How can a small protein grip a mostly helical surface where greasy side chains lie among charged and polar ones? The target here is a cell wall hydrolase SleB domain-containing protein from Caudoviricetes, and the binder is an 88-residue minibinder. All structures are computed, and each gain or loss in binding reflects how a structure prediction model rates that variant's interface, not a measurement.

Target sequence: MFVEAILWLSLNVHHESRGEPFECQVAVAEVTMRRVDSSYYPSTVKDVVLQPKQFSWTIGKENPADHSIITFTDALAALEGYSNYLSGNTITSTELHYARKEVDNYWTRKMHKTYACGNHQFYDNGGRP

Starting binder: DRELARSLLRVVRRFYRRYARARARGASDDAIRRLLRRFKRQLLSVFRRNGFDPDNESDDLKSLIDILLNNFEDITPDDISFDADDDQ

Here is the predicted structure of the unmutated complex.
């Protein structure tokens, strides 16, 4: 459902990219939508965002659906990322992953670095999760 | 839903551009209130045309409308760049 999808997308944008440039916020929304579209992930924005071990901000949260924290900028980035993804005019391409640029571990070394913005590095893994 | 997202973005981007310009020119409180009233009307119209009833609102629809209408002062400087929206 559109309204629920935008609200969950806005929540994920808020927690994953607050303080980042607007283009990074849009890119986070695009990656979230790409996961929804992928057979490797759940088919709703809510379930993708709440998927265990994917977004640490959801861990132990009593009310992950607290809409009072969503800003206008979060919602705008969510709408833009949603629209970009559905139209195919995305700023990201095939990426399903990102991490902060200082994160250095086995998967950030293994996956292909692609788009970057602010403190976020996006990664492609050959169309695989 | 692609068309709904585009329609909302068009209305919001147009409002933001007009709001930013009005503030930069030192527009009166009354002028700002008129912009906000027009924005609200246009935003609700987009929802109605797409089968959402703002007068019989779900909690989620209320939340989204409230976010879009009441938190625009949180716009970062980067948001100004897409005010040059080239959509005709």

Every change is made to the binder and judged against the working design, the best version so far.

## Trial 1: Position 78

Problem: What does Asp78→Glu do in a binder loop?

Solution: It is predicted to be neutral. Neither acid holds a steady contact with the target, so the extra length has no evident use.

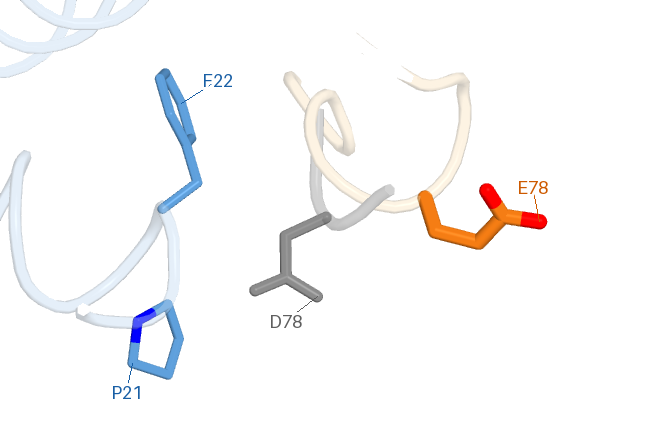
Asp78→Glu near target Pro21 and Phe22, with the old side chain gray, the new one orange and target residues blue. Only one of the repeated predictions is pictured each time, with dashes for its possible hydrogen bonds; the description keeps to bonds found in a majority of the models.

## Trial 2: Position 75

Problem: Does the loop change Ile75→Leu matter?

Solution: It is expected neither to help nor to hurt. Both isomers rest against target Phe72, and leucine also reaches Thr73, but isoleucine stays.

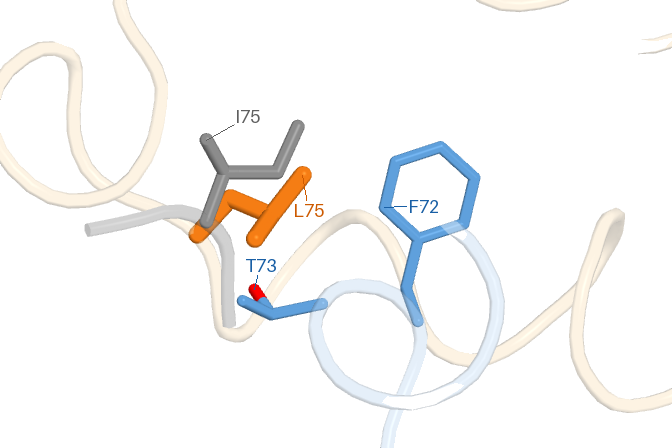
Ile75→Leu with target Phe72 and Thr73.

## Trial 3: Positions 8 and 68

Problem: What follows from Leu8→Asn in helix 1 with Leu68→Gln in helix 3?

Solution: The pair is predicted to be strongly deleterious. Leu8 lies against target Phe2 and Leu79, and Leu68 against target Phe72. Asn8 instead hydrogen-bonds to target Ser83, while Gln68 only grazes Ile70. Amides probably cover these greasy residues poorly, though neither change is tested alone.

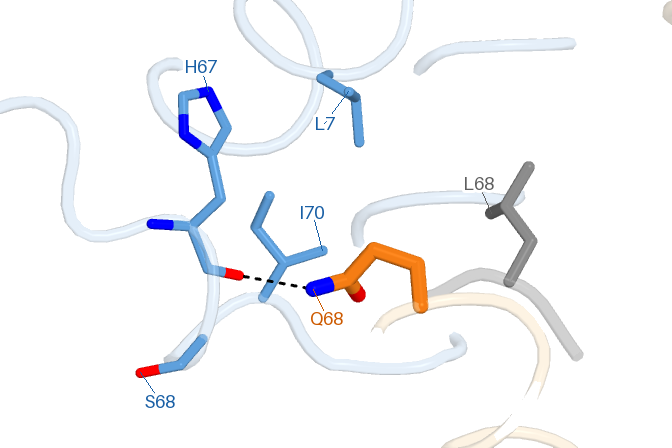
Leu68→Gln with target Leu7, His67, Ser68 and Ile70, the old binder overlaid on the new pose.

## Trial 4: Positions 1 and 68

Problem: How does Asp1→Gly, at the N-terminus, fare with Leu68→Asp?

Solution: Expect this to hurt badly. Asp1 touches target Phe2 and Tyr82, and Leu68 meets target Phe72, but the variant cannot be placed reliably on the target. A charge beside that aromatic ring is a plausible cause, although glycine may contribute.

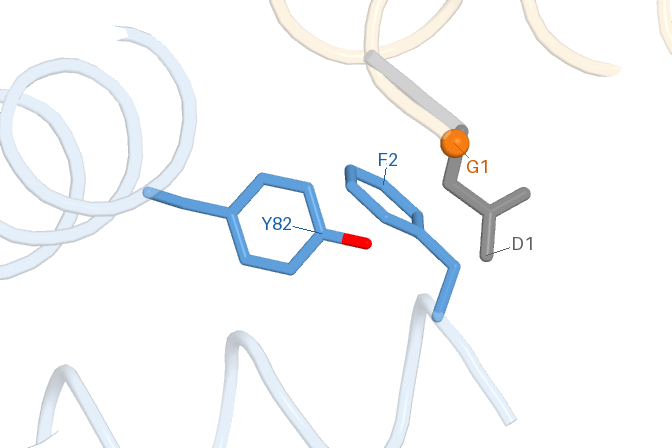
Asp1→Gly with target Phe2 and Tyr82.

## Trial 5: Positions 1 and 4

Problem: What happens when Asp1→Trp accompanies Leu4→Ala in helix 1?

Solution: The prediction is deleterious. Trp1 keeps aspartate's partners, target Phe2 and Tyr82, and Ala4 still touches Phe2, as binder Phe52 now does too. Alanine may cover less of the ring, or tryptophan may fit awkwardly; the contacts do not decide.

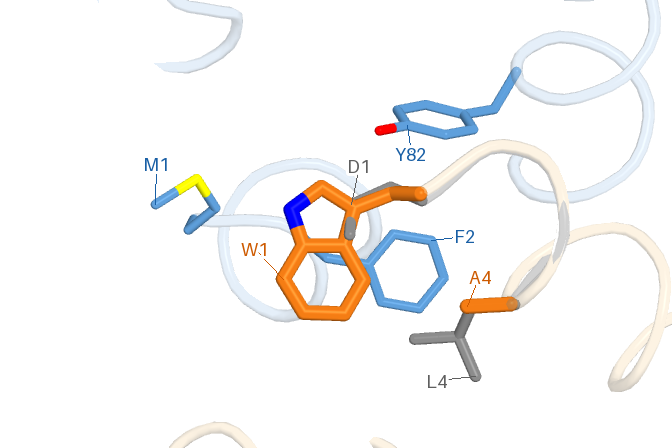
Asp1→Trp and Leu4→Ala with target Met1, Phe2 and Tyr82.

## Trial 6: Position 61

Problem: What is the effect of Leu61→Asn in helix 3?

Solution: It is expected to hurt severely. Both residues merely brush target Val3, and binder Asp1 trades packing against target Tyr82 for a backbone hydrogen bond. That hardly explains the loss. Perhaps leucine supports the binder's own fold, which the polar, helix-disfavoring asparagine would unsettle.

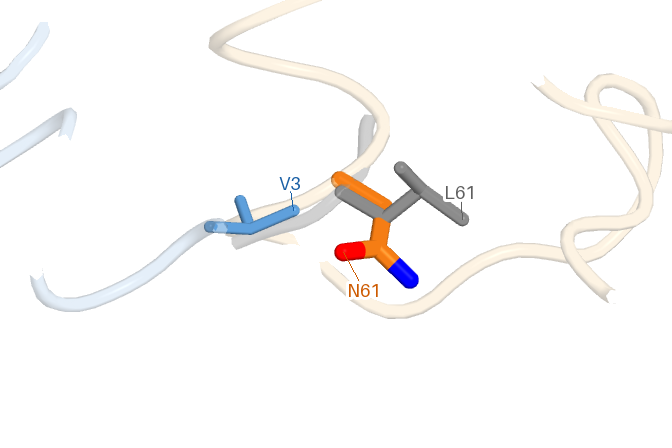
Leu61→Asn with target Val3.

## Trial 7: Positions 6 and 82

Problem: What comes of Arg6→Thr in helix 1 with Phe82→Met in a loop?

Solution: Together they are predicted to be neutral. Thr6 hydrogen-bonds to target Ser83, which arginine only skims, while Met82 loses phenylalanine's contact with target Leu76. The effects may cancel, or both may be small.

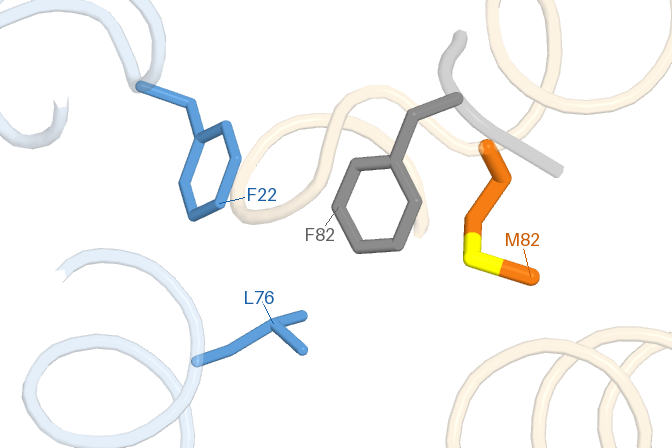
Phe82→Met with target Phe22 and Leu76.

## Trial 8: Position 9

Problem: How does helix 1 respond to Leu9→Phe?

Solution: The change is predicted to be deleterious. Leucine sits against target Leu79 and Glu80; phenylalanine meets Leu76 and Glu80, and the binder shifts. Binder Arg13 loses its salt bridge to Glu80, and binder Leu68 and Asn71 lose their packing against target Phe72. The ring seems too bulky here.

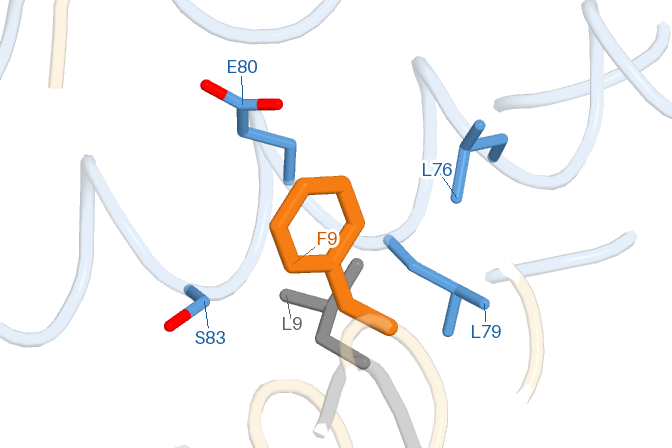
Leu9→Phe with target Leu76, Leu79, Glu80 and Ser83.

## Trial 9: Positions 64 and 75

Problem: What do Leu64→Ala in helix 3 and the loop change Ile75→Glu do together?

Solution: They are expected to hurt greatly. Leu64 nestles among target Val3, Ile6 and Leu7, and Ile75 leans on target Phe72; the variant has no dependable binding position. Shrinking one hydrophobic side chain and charging another could each be responsible.

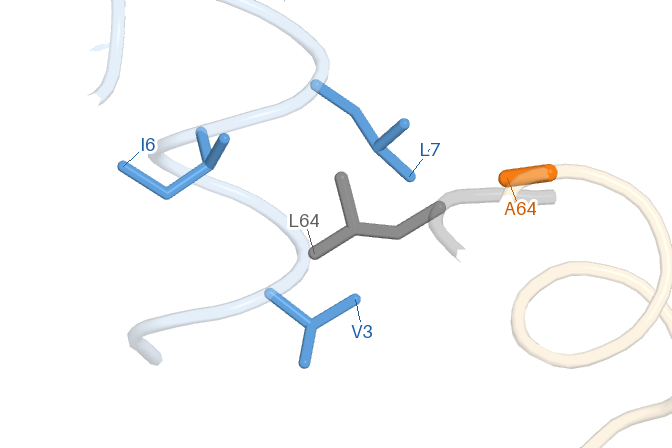
Leu64→Ala with target Val3, Ile6 and Leu7, the variant overlaid on the earlier design's pose.

## Trial 10: Position 79

Problem: What does the loop change Asp79→Ala bring?

Solution: It is predicted to be beneficial and joins the working design. Aspartate grazes target Phe22, while alanine has no lasting contact. Elsewhere, binder Phe15 gains contact with target Phe72, binder Asn71 swaps packing against that residue for a backbone-to-backbone hydrogen bond, and binder Asp74 hydrogen-bonds to target Thr71. The benefit looks indirect, perhaps because the loop settles differently without the charge.

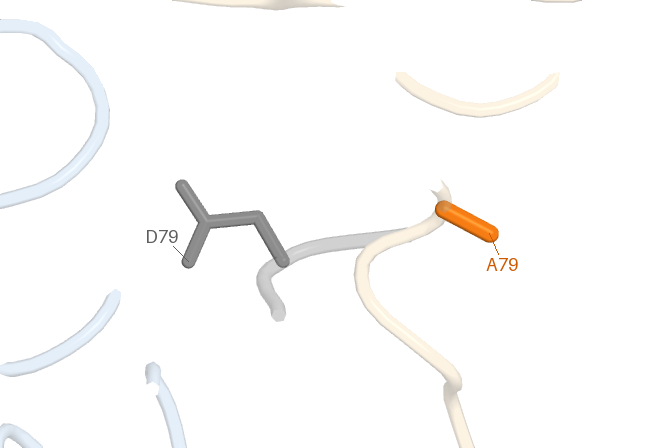
Asp79→Ala, the old binder overlaid on the new pose, with no target residue close enough to draw.

## Trial 11: Position 4

Problem: Does Leu4→Tyr in helix 1 alter binding?

Solution: The predicted effect is neutral. Tyrosine lies against target Phe2 as leucine does, suggesting that either large side chain serves. Binder Tyr16 gains target Leu76, while binder Phe52 and Leu64 lose target Val3 and Ile6, respectively.

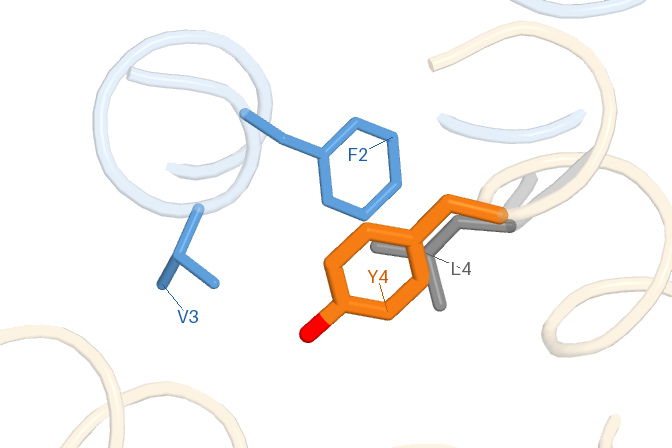
Leu4→Tyr with target Phe2 and Val3.

## Trial 12: Position 67

Problem: How does Ile67→Phe fare in helix 3?

Solution: It is predicted to be highly deleterious. Isoleucine touches target Ile70, and phenylalanine adds Thr71, Phe72 and Ala75. Although other contacts also form, binder Ala5, Phe15 and Ser63 lose target Tyr82, Phe72 and Leu7, respectively. The ring may wedge the surfaces out of register, so touching more need not mean fitting better.

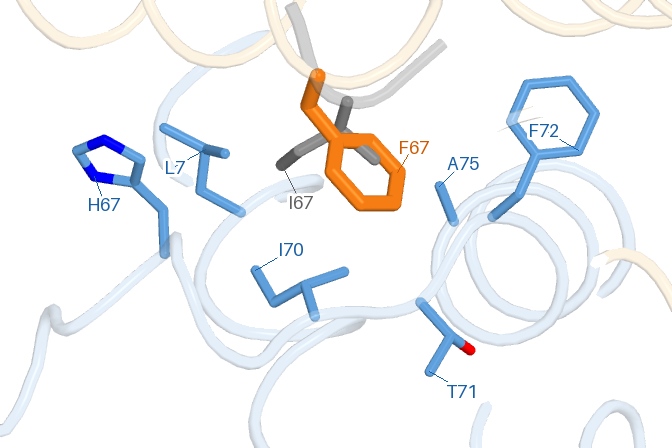
Ile67→Phe with target Leu7, His67, Ile70, Thr71, Phe72 and Ala75.

## Trial 13: Positions 63 and 72

Problem: What results from Ser63→Pro in helix 3 with Phe72→Ala in a binder loop?

Solution: This combination is expected to hurt. Proline stays against target Leu7 and His67 but lacks serine's hydrogen bond to His67. Binder Ala72 scarcely reaches target Phe72, which the old ring rests against. Hydrogen bonds from binder Asn71 and Asp74 to target residues 71–73 also vanish. Either a strained helix or the missing ring could be the cause.

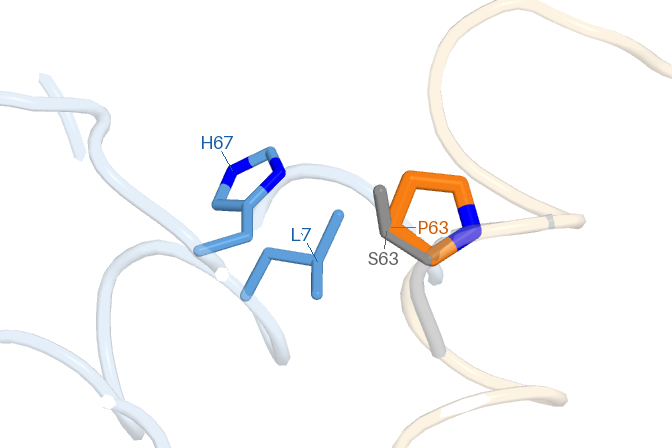
Ser63→Pro with target Leu7 and His67.

## Trial 14: Positions 16 and 68

Problem: What about Tyr16→Ala in helix 1 with Leu68→Phe in helix 3?

Solution: The pair is expected to help, and both changes enter the working design. Both positions keep touching target Phe72, and Phe68 also reaches target Ala75. Trimming one ring may make room for the other, but the credit cannot be divided.

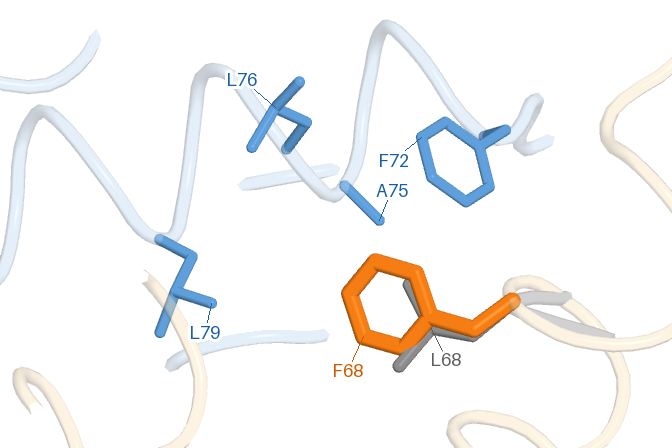
Leu68→Phe with target Phe72, Ala75, Leu76 and Leu79.

## Trial 15: Position 82

Problem: What does Phe82→Glu do in its loop?

Solution: It is predicted to be neutral. Phenylalanine now lies against target Phe22 and Glu23, contacts that glutamate gives up. Binder Asp78 and Ala79 meet Phe22 instead, with Asp78 hydrogen-bonding to its backbone, which may compensate.

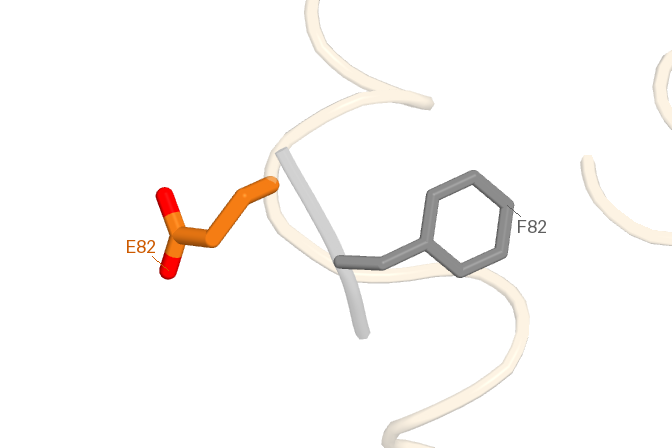
Phe82→Glu, the old binder overlaid on the new pose, with no target residue close enough to draw.

## Trial 16: Positions 1 and 78

Problem: Do Asp1→Ser and Asp78→Glu, both outside the helices, make a difference?

Solution: A neutral result is predicted. Serine keeps aspartate's contact with target Phe2, and Glu78 adds only a faint touch on target Phe22.

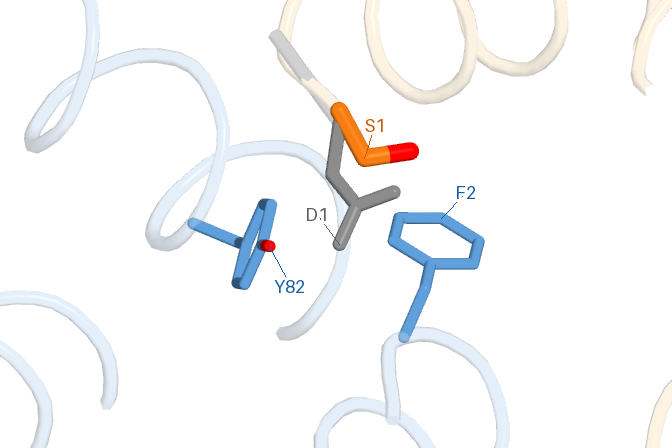
Asp1→Ser with target Phe2 and Tyr82.

## Trial 17: Positions 52 and 68

Problem: What follows from the loop change Phe52→Val with Phe68→His in helix 3?

Solution: They are expected neither to help nor to hurt. Valine mostly withdraws from target Val3, while histidine keeps target Phe72 but loses Ala75. Binder Asp74 loses a hydrogen bond to target Thr73's backbone, and binder Asp78 and Ala79 gain target Phe22. Histidine's flat ring may partly substitute for phenylalanine's.

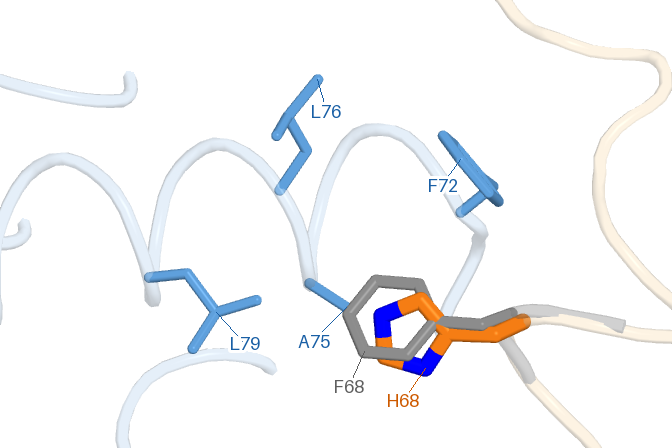
Phe68→His with target Phe72, Ala75, Leu76 and Leu79.

## Trial 18: Position 6

Problem: How does Arg6→Val affect helix 1's binding?

Solution: The change is predicted to be neutral. Arginine skims target Ser83 and Ser87, and valine only Ser83, so this position appears peripheral.

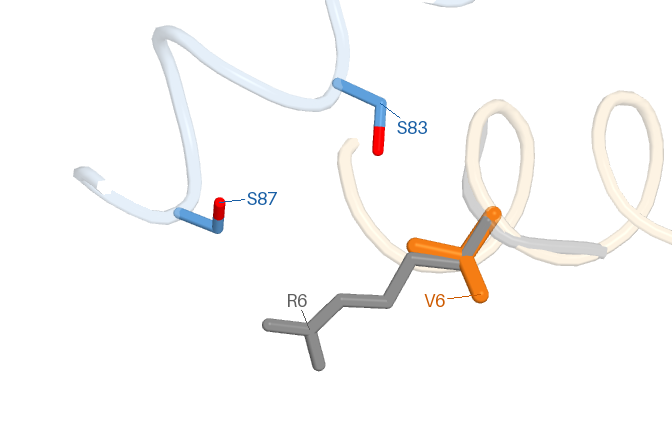
Arg6→Val with target Ser83 and Ser87.

## Trial 19: Position 1

Problem: What does Asp1→Ser do alone?

Solution: Its expected effect is neutral. Aspartate rests against target Phe2, whereas serine just brushes Phe2 and Tyr82. The acid appears dispensable.

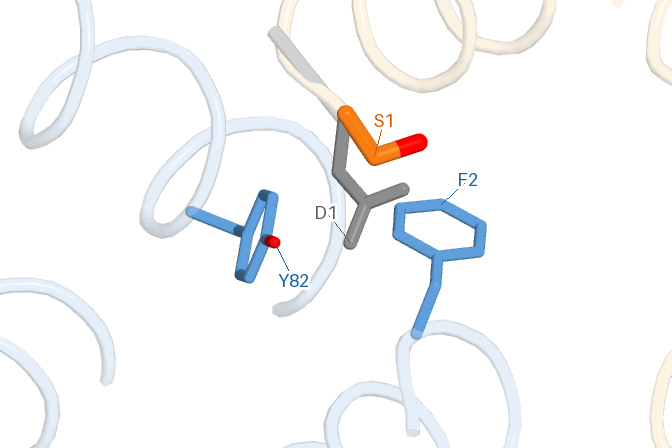
Asp1→Ser with target Phe2 and Tyr82.

## What this target wants

The best design comes from trial 14 and carries Tyr16→Ala, Leu68→Phe and Asp79→Ala. It is predicted to bind better than the start, with a confidently modelled interface.

Final binder: DRELARSLLRVVRRFARRYARARARGASDDAIRRLLRRFKRQLLSVFRRNGFDPDNESDDLKSLIDIFLNNFEDITPDAISFDADDDQ

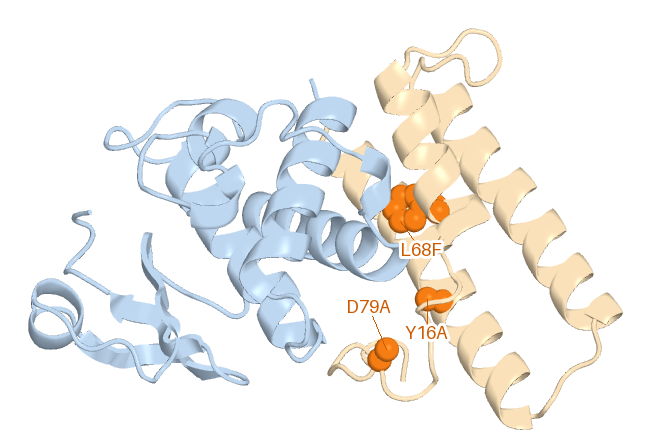
The final complex, with the target pale blue, the binder pale orange and side chains that differ from the start as orange spheres.

The predictions favor closely fitted hydrophobic cover. Binder Leu4, Ala5, Leu8 and Leu9 cover the patch formed by target Phe2, Leu79 and Tyr82, while binder Leu64 meets target Val3, Ile6 and Leu7. Binder positions 12, 15, 16, 39, 68, 72 and 75 surround target Phe72, with Phe68 and Ala16 the favored pairing. Binder Ser63, Asn71 and Asp74 add hydrogen bonds to target His67 and residues 70–73.

The predictions also favor keeping aliphatic side chains at binder positions 9, 61 and 67, avoiding phenylalanine at 9 and 67 and asparagine at 61. With evidence only from paired changes, they warn against small or polar replacements at 8 and 64, glutamine or aspartate at 68, glutamate at 75, proline at 63 and alanine at 72. Alanine is preferred to aspartate at 79, while positions 6, 78 and 82 appear tolerant.